# A nanobody against a Sphingopyxis host cell attachment protein

The methionine that begins the target chain was the most distinctive residue of this site, a flexible, hydrophobic side chain in a patch that also took in strands, helices and loops. The target was the host cell attachment protein of Sphingopyxis sp. Root1497, possibly a single domain of it, and the binder was a 113-residue nanobody.

Target sequence: MQLPHGAHVAVADGERFVLFRNDGDAAIINLVDAVSPEVETSNRSGASPEVRDLDERGHAAGVAALLNKRVLDNDIEKLLIVADPHTLGVMRGHYHGELEKRLIGEIAKTLTNADTAQIEQAISAA

Starting nanobody: QVQLVESGGGLVQPGRSLRLSCAASGYSISGFKMAWYRQAPGKQRELVASITILGLTDYADSVKGRFTISRDNGKNTVYLQMNSLKPEDTAVYYCNVPYNNYWGQGTQVTVSS

Backbone model:
């Protein structure tokens, strides 16, 4: 896809979240760290599979709430979200209407452990 | 290979309706905003309507209240319902994925008595 200059890229899974900004243009994507805020969640180390699944849904909702706030504060004008299908499904239930207006796409991939070049390649290929 | 195929165009009288379809293949539309554009002879291509991933719509002022964009992600298809057609609506209509620069070949709509 063509990622506009200044567009934000949120990369998430059930436990992690990273926020980037494109300092490049649509032809040459250049993601820089946009200082990801802490996500409010009840995620607990060593929990059972059932508690862990609830924690992952809580994390996904927390990521969506954080992105909603950034959009409403006008800190994010165009947003791309990259996350696994389960995390995307939960997040979609929490999008504010203004976030949805600014949402340019969703990429259903787990890239939270990928380096910046791999993320840039995945966006370019989408 | 990505392909967008528009259909449903034709010749109609003023005040009538048409429904355009855009079938996508080689590309899932479910994760992306979709749009309809039109181009009349000798004019620049203009945005007609857009629809977000979750179904929020936006329209050009000239078509508000007459046209309705919709999507069916299960059929990988976008629609444009065009009511109360006017001669000024005569154009080639294109479906588009705005941030991927994918375009169909277009479908002709002609509104004439």
């Amino acid at each position: 896809m063509q990622l506009p200059h200044g567009a934000h890229v949120a990369v998430a899974d059930g436990e992690r979240f990273v926020l980037f900004r494109n300092d490049g243009d649509a032809a040459i994507i250049n993601l820089v760290d946009a200082v990801s805020p802490e996500v409010e969640t009840s995620n607990r180390s060593g929990a059972s599979p059932e508690v862990r699944d609830l924690d992952e849904r809580g994390h996904a909702a927390g990521v969506a709430a954080l992105l909603n706030k950034r959009v409403l504060d006008n800190d994010i004008e165009k947003l791309l979200i990259v996350a696994d299908p389960h995390t995307l499904g939960v997040m979609r239930g929490h999008y504010h209407g203004e976030l949805e207006k600014r949402l340019i796409g969703e990429i259903a991939k787990t890239l939270t452990n990928a380096d910046t070049a791999q993320i840039e390649q995945a966006i370019s290929a989408a | 290979q990505v392909q967008l195929v528009e259909s449903g165009g034709g010749l109609v009288q003023p005040g009538r309706s048409l429904r355009l379809s855009c079938a996508a293949s080689g590309y899932s539309i479910s994760g992306f905003k979709m749009a309809w554009y039109r181009q009349a002879p000798g004019k620049q291509r203009e945005l007609v309507a857009s629809i977000t991933i979750l179904g929020l719509t936006d329209y050009a002022d000239s078509v508000k209240g007459r046209f309705t964009i919709s999507r069916d992600n299960g059929k990988n298809t976008v629609y444009l319902q065009m009511n109360s057609l006017k001669p000024e609506d005569t154009a080639v209509y294109y479906c588009n994925v705005p941030y991927n620069n994918y375009w169909g070949q277009g479908t002709q709509v002609t509104v004439s008595s």

All structures and binding outcomes described here were computed by a model, and none was measured. Residues are numbered sequentially along each chain, without an antibody numbering scheme.

In the starting design, CDR1 lay against the target's Met1, Gly105 and Glu106. CDR2 covered target residues from Arg92 to Glu106, and CDR3 met the target's N-terminus and Ile104. At each step, a script made one or more mutations in the reference, meaning the best design so far, and the variant was compared with it. Mutations always refer to the nanobody.

## CDR3 at the target's N-terminus

Step 1, Asn100Ser, was predicted to impair binding. The binder's Asn100 had rested against the target's Met1, and with serine the model found no reliable pose. Serine is also polar but is shorter, so it may have lacked the reach for that contact. The starting design remained the reference.

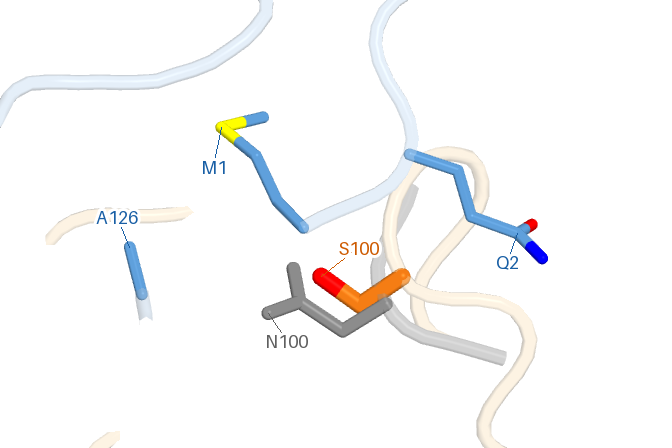
Asn100Ser near the target's Met1, Gln2 and Ala126, with the old side chain in gray, the new one in orange and target residues in blue. The close-ups each come from a single predicted structure, whose polar contacts are dashed; the text follows the consensus of the predictions, so the two can differ.

## CDR1 and CDR2 around Met1, Arg92 and Glu100

In step 2, Phe32Arg + Leu54Lys came out ahead in the prediction. In CDR1, Arg32 kept the phenylalanine's contact with the target's Met1 but gave up the one with Gly105. In CDR2, Lys54 lay against the target's Arg92, Tyr95 and Glu100, as leucine had, and added a hydrogen bond to the Arg92 backbone. Lysine's hydrocarbon stem can pack while its amine reaches a carbonyl, which plausibly suited this pocket, though neither mutation could be credited alone. Both were carried into the new reference.

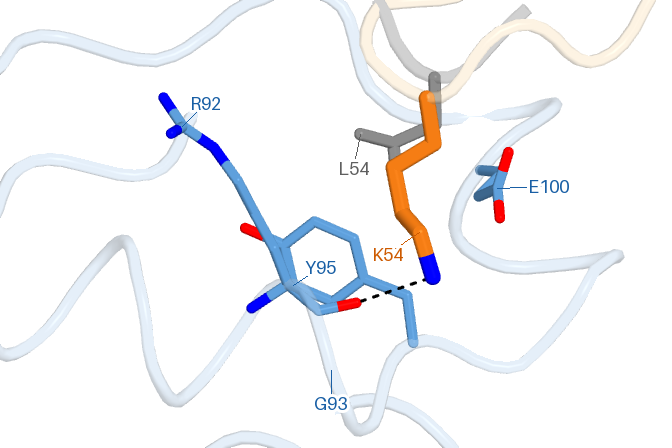
Leu54Lys beside the target's Arg92, Gly93, Tyr95 and Glu100.

Arg32Phe + Thr52Ser, step 3, fell far behind in the prediction. The restored Phe32 again touched the target's Met1 and Gly105, while Ser52 in CDR2 kept threonine's hydrogen bond and packing with the target's Glu100. These contacts did not explain the drop, which could have come from losing the arginine, the threonine's methyl group or both.

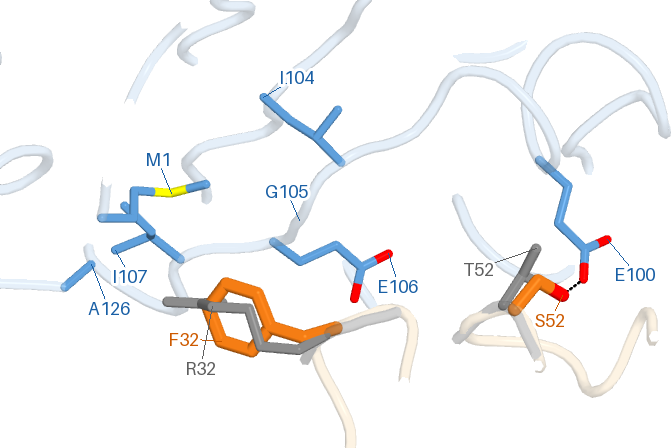
Arg32Phe + Thr52Ser with the target's Met1, Glu100, Gly105 and neighbouring residues.

## CDR1 and CDR3 near the ends of the target chain

Step 4 combined Tyr27Phe + Tyr99Leu and was predicted to impair binding severely. Tyr27 in CDR1 had only grazed the target's Ala126, and Phe27 made no lasting contact. In the reference, Tyr99 in CDR3 formed a backbone-to-backbone hydrogen bond with the target's Gln2, lay on Pro4 and Ile104, and hydrogen-bonded to Lys78. Leu99 kept only Ile104 and picked up Leu80. The binder's Lys33 gained packing and a backbone bond with Ile104 while Arg32 left Met1, suggesting that the interface had shifted.

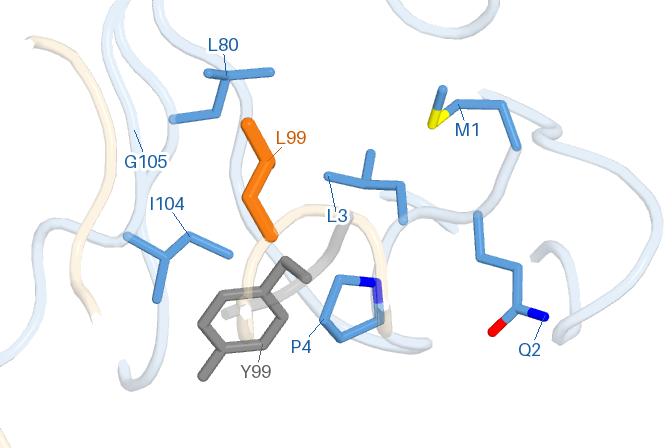
Tyr99Leu among the target's Gln2, Pro4, Leu80 and Ile104.

Tyr27Phe alone, in step 5, also came out behind in the prediction, though by less. The faint contact with the target's Ala126 went, and the binder's Asn100 lost its contact with Met1. The tyrosine hydroxyl may therefore have helped to position nearby loops. The milder result implied that Tyr99Leu had added to the cost of the previous step.

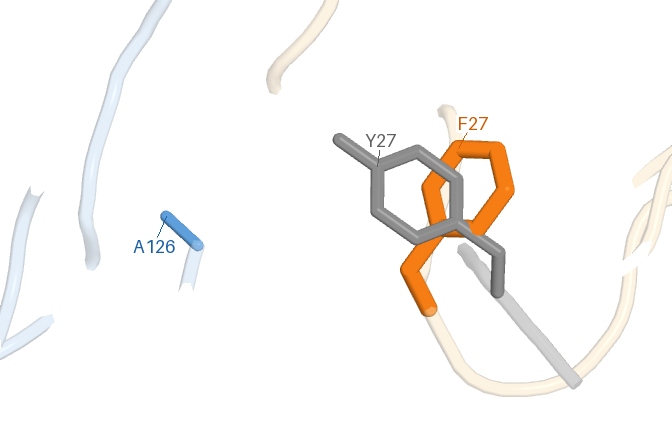
Tyr27Phe next to the target's Ala126.

For step 6, Asn101Tyr, the model predicted a large loss of binding. The binder's Asn101 in CDR3 had only brushed the target's Gln2, yet the variant could not be placed with confidence. A bulky ring may have crowded the N-terminus or altered the loop, but the contacts did not settle this.

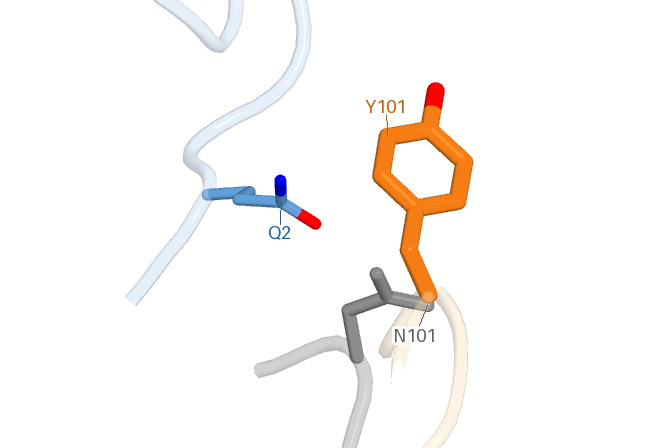
Asn101Tyr, laid onto the earlier design's pose, beside the target's Gln2.

## The Glu100 patch and CDR1

Step 7, Tyr27Leu + Thr52His, ended well behind the reference in the prediction. Leu27 had no stable contact with the target. His52 hydrogen-bonded to the backbone of the target's Glu100 and lay against Glu100 and Lys101, and the backbones of the binder's Gly55 and Leu56 gained bonds to Glu100. Meanwhile, the binder's Tyr99 came off the target's Pro4. The larger histidine may have reseated CDR2 at the expense of other contacts, although the loss of Tyr27 could also have been responsible.

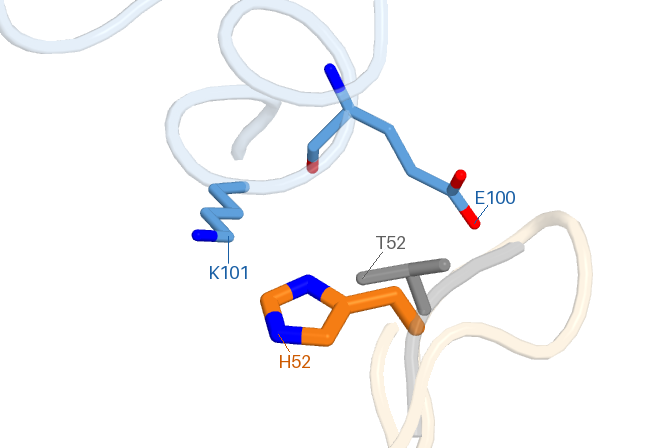
Thr52His against the target's Glu100 and Lys101.

The conservative Arg32Lys of step 8 was predicted to impair binding. Lysine kept both the positive charge and the contact with the target's Met1, so the contacts offered no explanation. Arginine's greater reach and broad, hydrogen-bonding guanidinium group may have mattered more than charge alone.

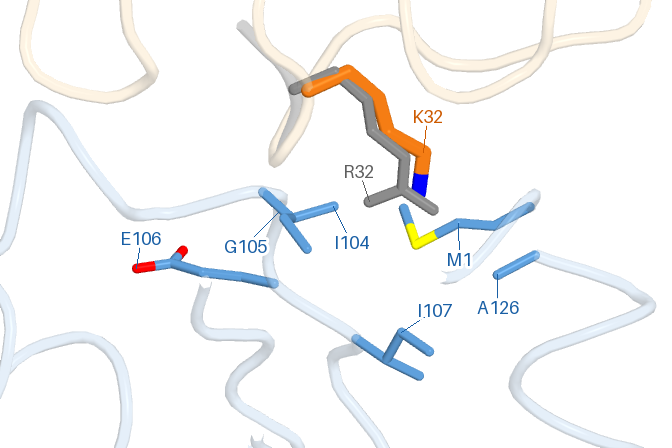
Arg32Lys near the target's Met1, Ile104, Gly105 and Glu106.

## CDR1 at the C-terminus, with CDR2 and CDR3

With Tyr27Arg, step 9 came out far behind in the prediction. Arg27 engaged the target more than tyrosine had, lying on Ala126 and hydrogen-bonding to the Ala125 backbone. However, the binder's Leu56 lost the target's Glu100, and the binder's Asn100 lost Met1. As with phenylalanine here, replacing the tyrosine seemed to disturb contacts elsewhere.

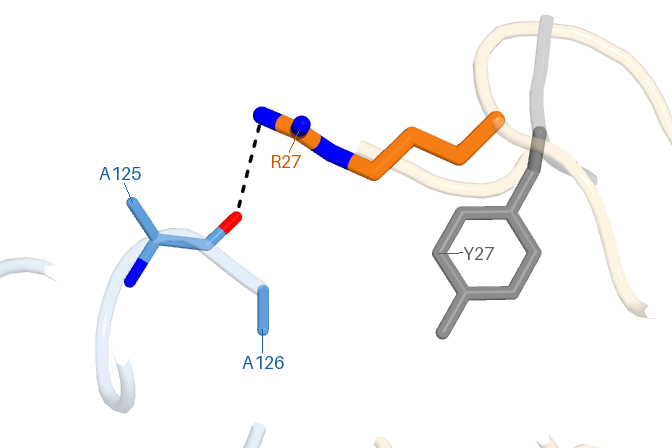
Tyr27Arg at the target's Ala125 and Ala126.

In step 10, Tyr27Phe + Tyr99Gln was predicted to impair binding sharply. No trustworthy pose remained to replace Tyr99's contacts with the target's Gln2, Pro4, Lys78 and Ile104. Glutamine can hydrogen-bond but has no ring to lay over proline and isoleucine, which may be why the pair fared worse than Tyr27Phe alone.

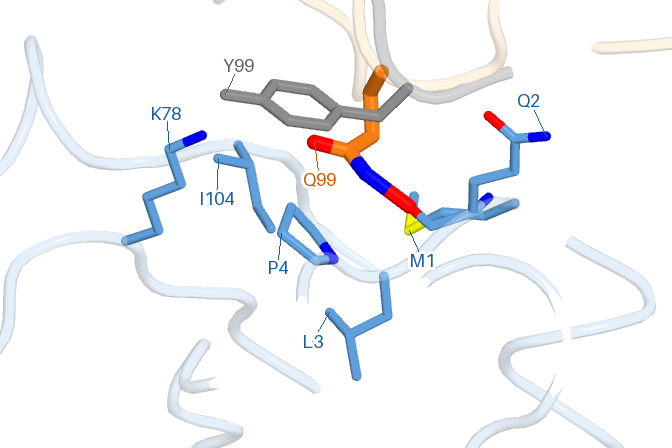
Tyr99Gln with the target's Gln2, Pro4, Lys78 and Ile104.

Tyr27Phe + Thr52Pro likewise trailed by a wide margin in the prediction at step 11, and its placement was uncertain. Proline has no hydroxyl to offer the target's Glu100, and it restricts the backbone. Either property could have deepened the loss already seen with Tyr27Phe.

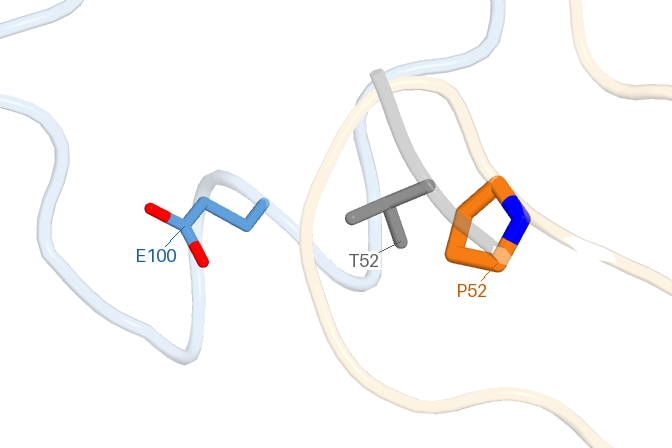
Thr52Pro beside the target's Glu100.

## CDR3 between Met1 and Ala126

Step 12, Asn100Leu, was predicted to impair binding greatly. In the reference, the binder's Asn100 touched the target's Met1 and hydrogen-bonded to the Ala126 backbone, bridging the two ends of the chain. Leucine is similar in size but its side chain cannot hydrogen-bond, and the model could not settle on a pose for it.

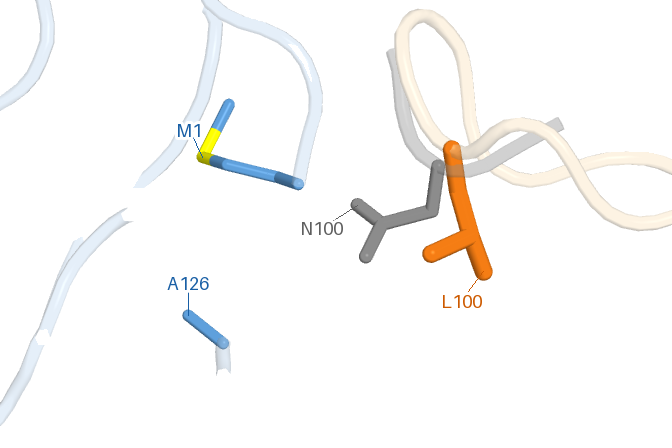
Asn100Leu near the target's Met1 and Ala126.

Asn100Tyr, in step 13, came out far behind in the prediction too, again without a dependable pose. Tyrosine has a polar tip, but at the end of a large, rigid side chain. Taken with serine and leucine, this suggested that the position needed both the length and the amide of asparagine.

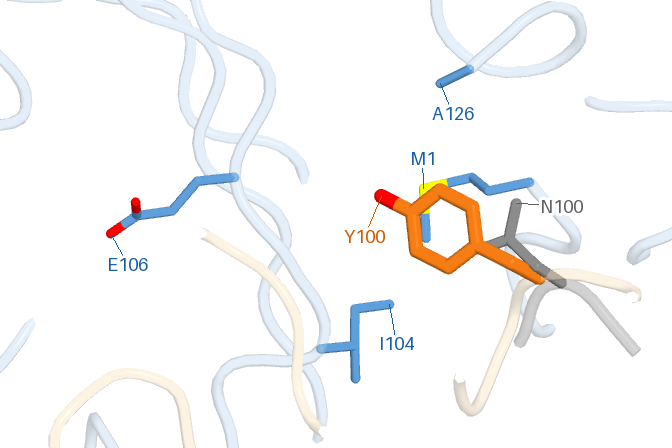
Asn100Tyr with the target's Met1, Ile104, Glu106 and Ala126.

## CDR1 along the Glu106 strand

At step 14, Gly31Glu + Arg32Gln brought a steep fall in predicted binding. The binder's Gly31 had formed a backbone-to-backbone hydrogen bond with the target's Glu106, and Arg32 had lain on Met1. The variant had no well-defined pose. Adding a negative charge and removing a positive one beside the acidic Glu106 may have caused repulsion, but the two effects could not be separated.

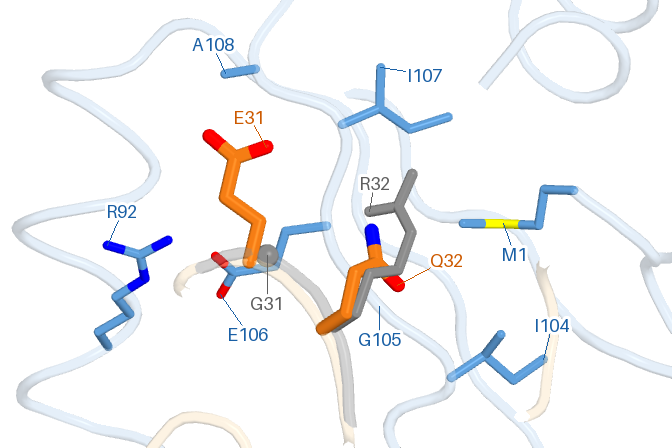
Gly31Glu + Arg32Gln near the target's Met1, Arg92, Glu106 and Ala108.

## The Lys78 contact and the CDR2 surface

Step 15, Leu56Tyr + Tyr99Phe, came out behind in the prediction. In CDR2, Tyr56 kept leucine's contact with the target's Glu100 but lost Lys101. Phe99 preserved the backbone bond to the target's Gln2 and the packing on Pro4 and Ile104, but it only leaned on Lys78, where tyrosine had hydrogen-bonded. The ring thus seemed to do much of Tyr99's work, and the loss could have come from the missing hydroxyl or from position 56.

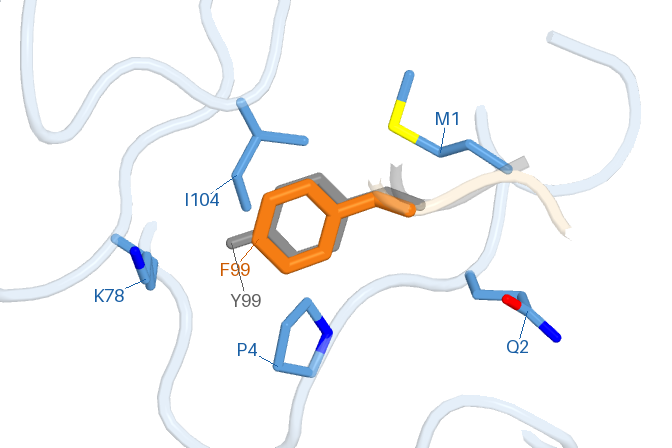
Tyr99Phe among the target's Gln2, Pro4, Lys78 and Ile104.

The model predicted that Thr52Val + Lys54Phe, step 16, would impair binding heavily, and it gave no convincing pose. Valine mimics threonine's shape without the hydroxyl, and phenylalanine has no amine. The side chains could therefore no longer hydrogen-bond to the target's Glu100 or Arg92 backbone, a likely cost on such a charged surface.

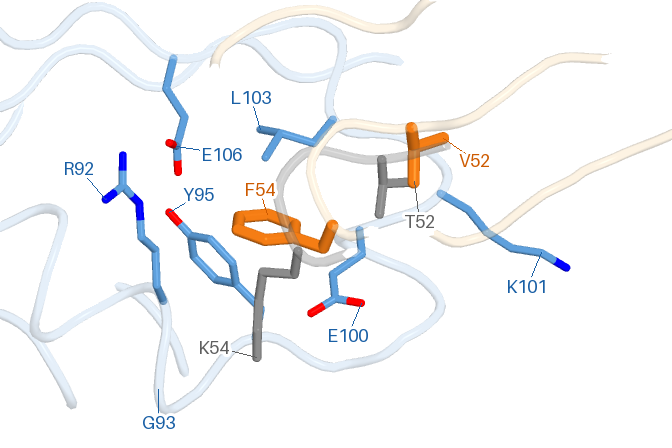
Thr52Val + Lys54Phe facing the target's Arg92, Tyr95, Glu100 and Lys101.

## CDR1 and CDR2 from Leu88 to Ala108

Gly31Tyr, step 17, was predicted to improve binding. Tyr31 kept glycine's backbone bond with the target's Glu106 and added packing against Leu88, Glu106 and Ala108. The backbone of the binder's Ser30 also gained a hydrogen bond to the target's Arg92. The ring apparently covered a partly hydrophobic patch that glycine had left open. This variant became the reference.

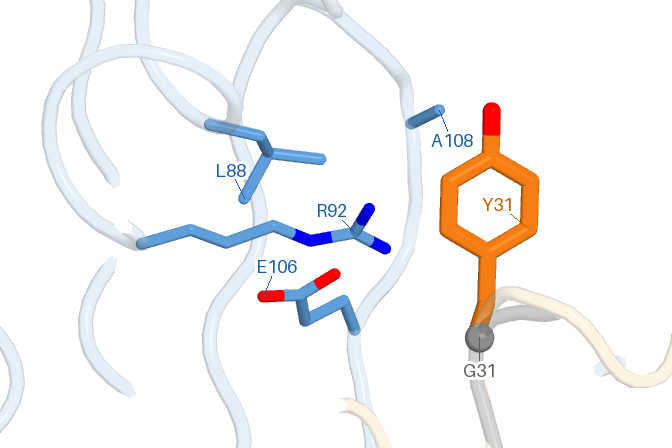
Gly31Tyr with the target's Leu88, Arg92, Glu106 and Ala108.

In step 18, Arg32Leu + Ile53Tyr landed far behind in the prediction. In the updated reference, Arg32 lay on the target's Met1 and hydrogen-bonded to the Ile104 backbone, while Ile53 in CDR2 sat on Leu103, Gly105 and Glu106. The variant's pose was unresolved. A leucine side chain could not make arginine's bond, and tyrosine may have been too large for isoleucine's place.

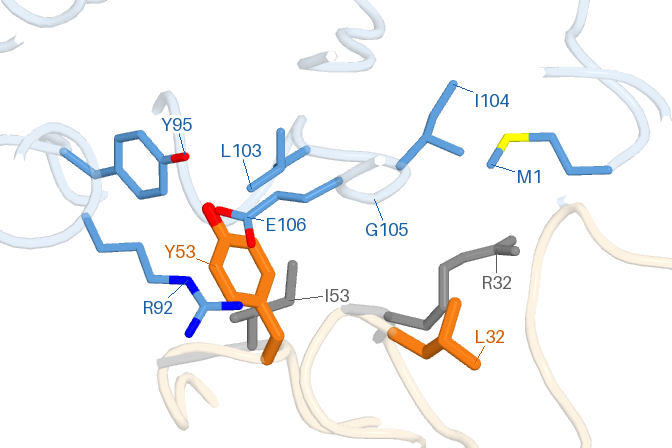
Arg32Leu + Ile53Tyr, laid onto the earlier design's pose, near the target's Met1, Leu103, Ile104, Gly105 and Glu106.

Step 19, Tyr31Glu, was predicted to impair binding markedly and left no credible pose. It removed the ring from the target's Leu88 and Ala108 and brought a carboxylate near Glu106. Since glycine had held a pose here with no side chain at all, lost packing was probably only part of the cause, and charge repulsion may have added to it.

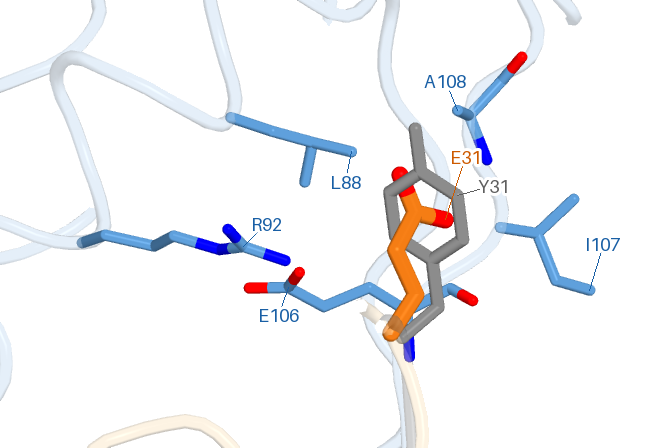
Tyr31Glu, laid onto the earlier design's pose, beside the target's Leu88, Arg92, Glu106 and Ala108.

## The whole interface

The best design overall was that of step 17, carrying Gly31Tyr + Phe32Arg + Leu54Lys. It came out far ahead of the start in the prediction, and its interface was modelled with confidence.

Final nanobody: QVQLVESGGGLVQPGRSLRLSCAASGYSISYRKMAWYRQAPGKQRELVASITIKGLTDYADSVKGRFTISRDNGKNTVYLQMNSLKPEDTAVYYCNVPYNNYWGQGTQVTVSS

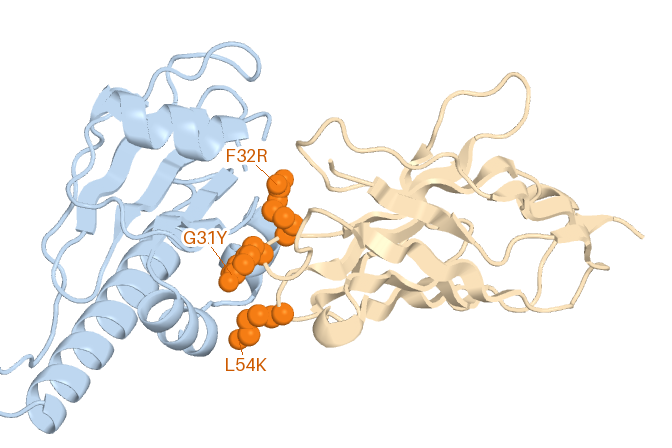
The whole final complex, with the target in pale blue, the binder in pale orange and the side chains that differ from the start as orange spheres.

In CDR1, the predictions favored a tyrosine at position 31, covering the target's Leu88 and Ala108 while its backbone paired with Glu106. At position 32 they preferred arginine to lysine, with the arginine lying on the target's Met1 and reaching the Ile104 backbone.

In CDR2, the favored design combined packing with hydrogen bonding. It had a small hydroxyl-bearing threonine at 52 for the target's Glu100, a long lysine at 54 for the Arg92 backbone, and aliphatic side chains at 53 and 56 against the target's Leu103 and Lys101, respectively. These preferences were less certain, because CDR2 mutations were only tried in combinations.

In CDR3, the predictions favored an aromatic ring at 99 over the target's Pro4 and Ile104, with a hydroxyl for Lys78 as a possible benefit. They also favored asparagines at binder positions 100 and 101, the first bridging the target's Met1 and Ala126 and the second hydrogen-bonding to Gln2 in the final model.

The predictions argued against an acidic residue at 31, bulky rings at binder positions 100 and 101, and stripping the polar groups from CDR2. They also argued against replacing Tyr27, which hardly touched the target but was better kept, even when a substitute made more contact of its own.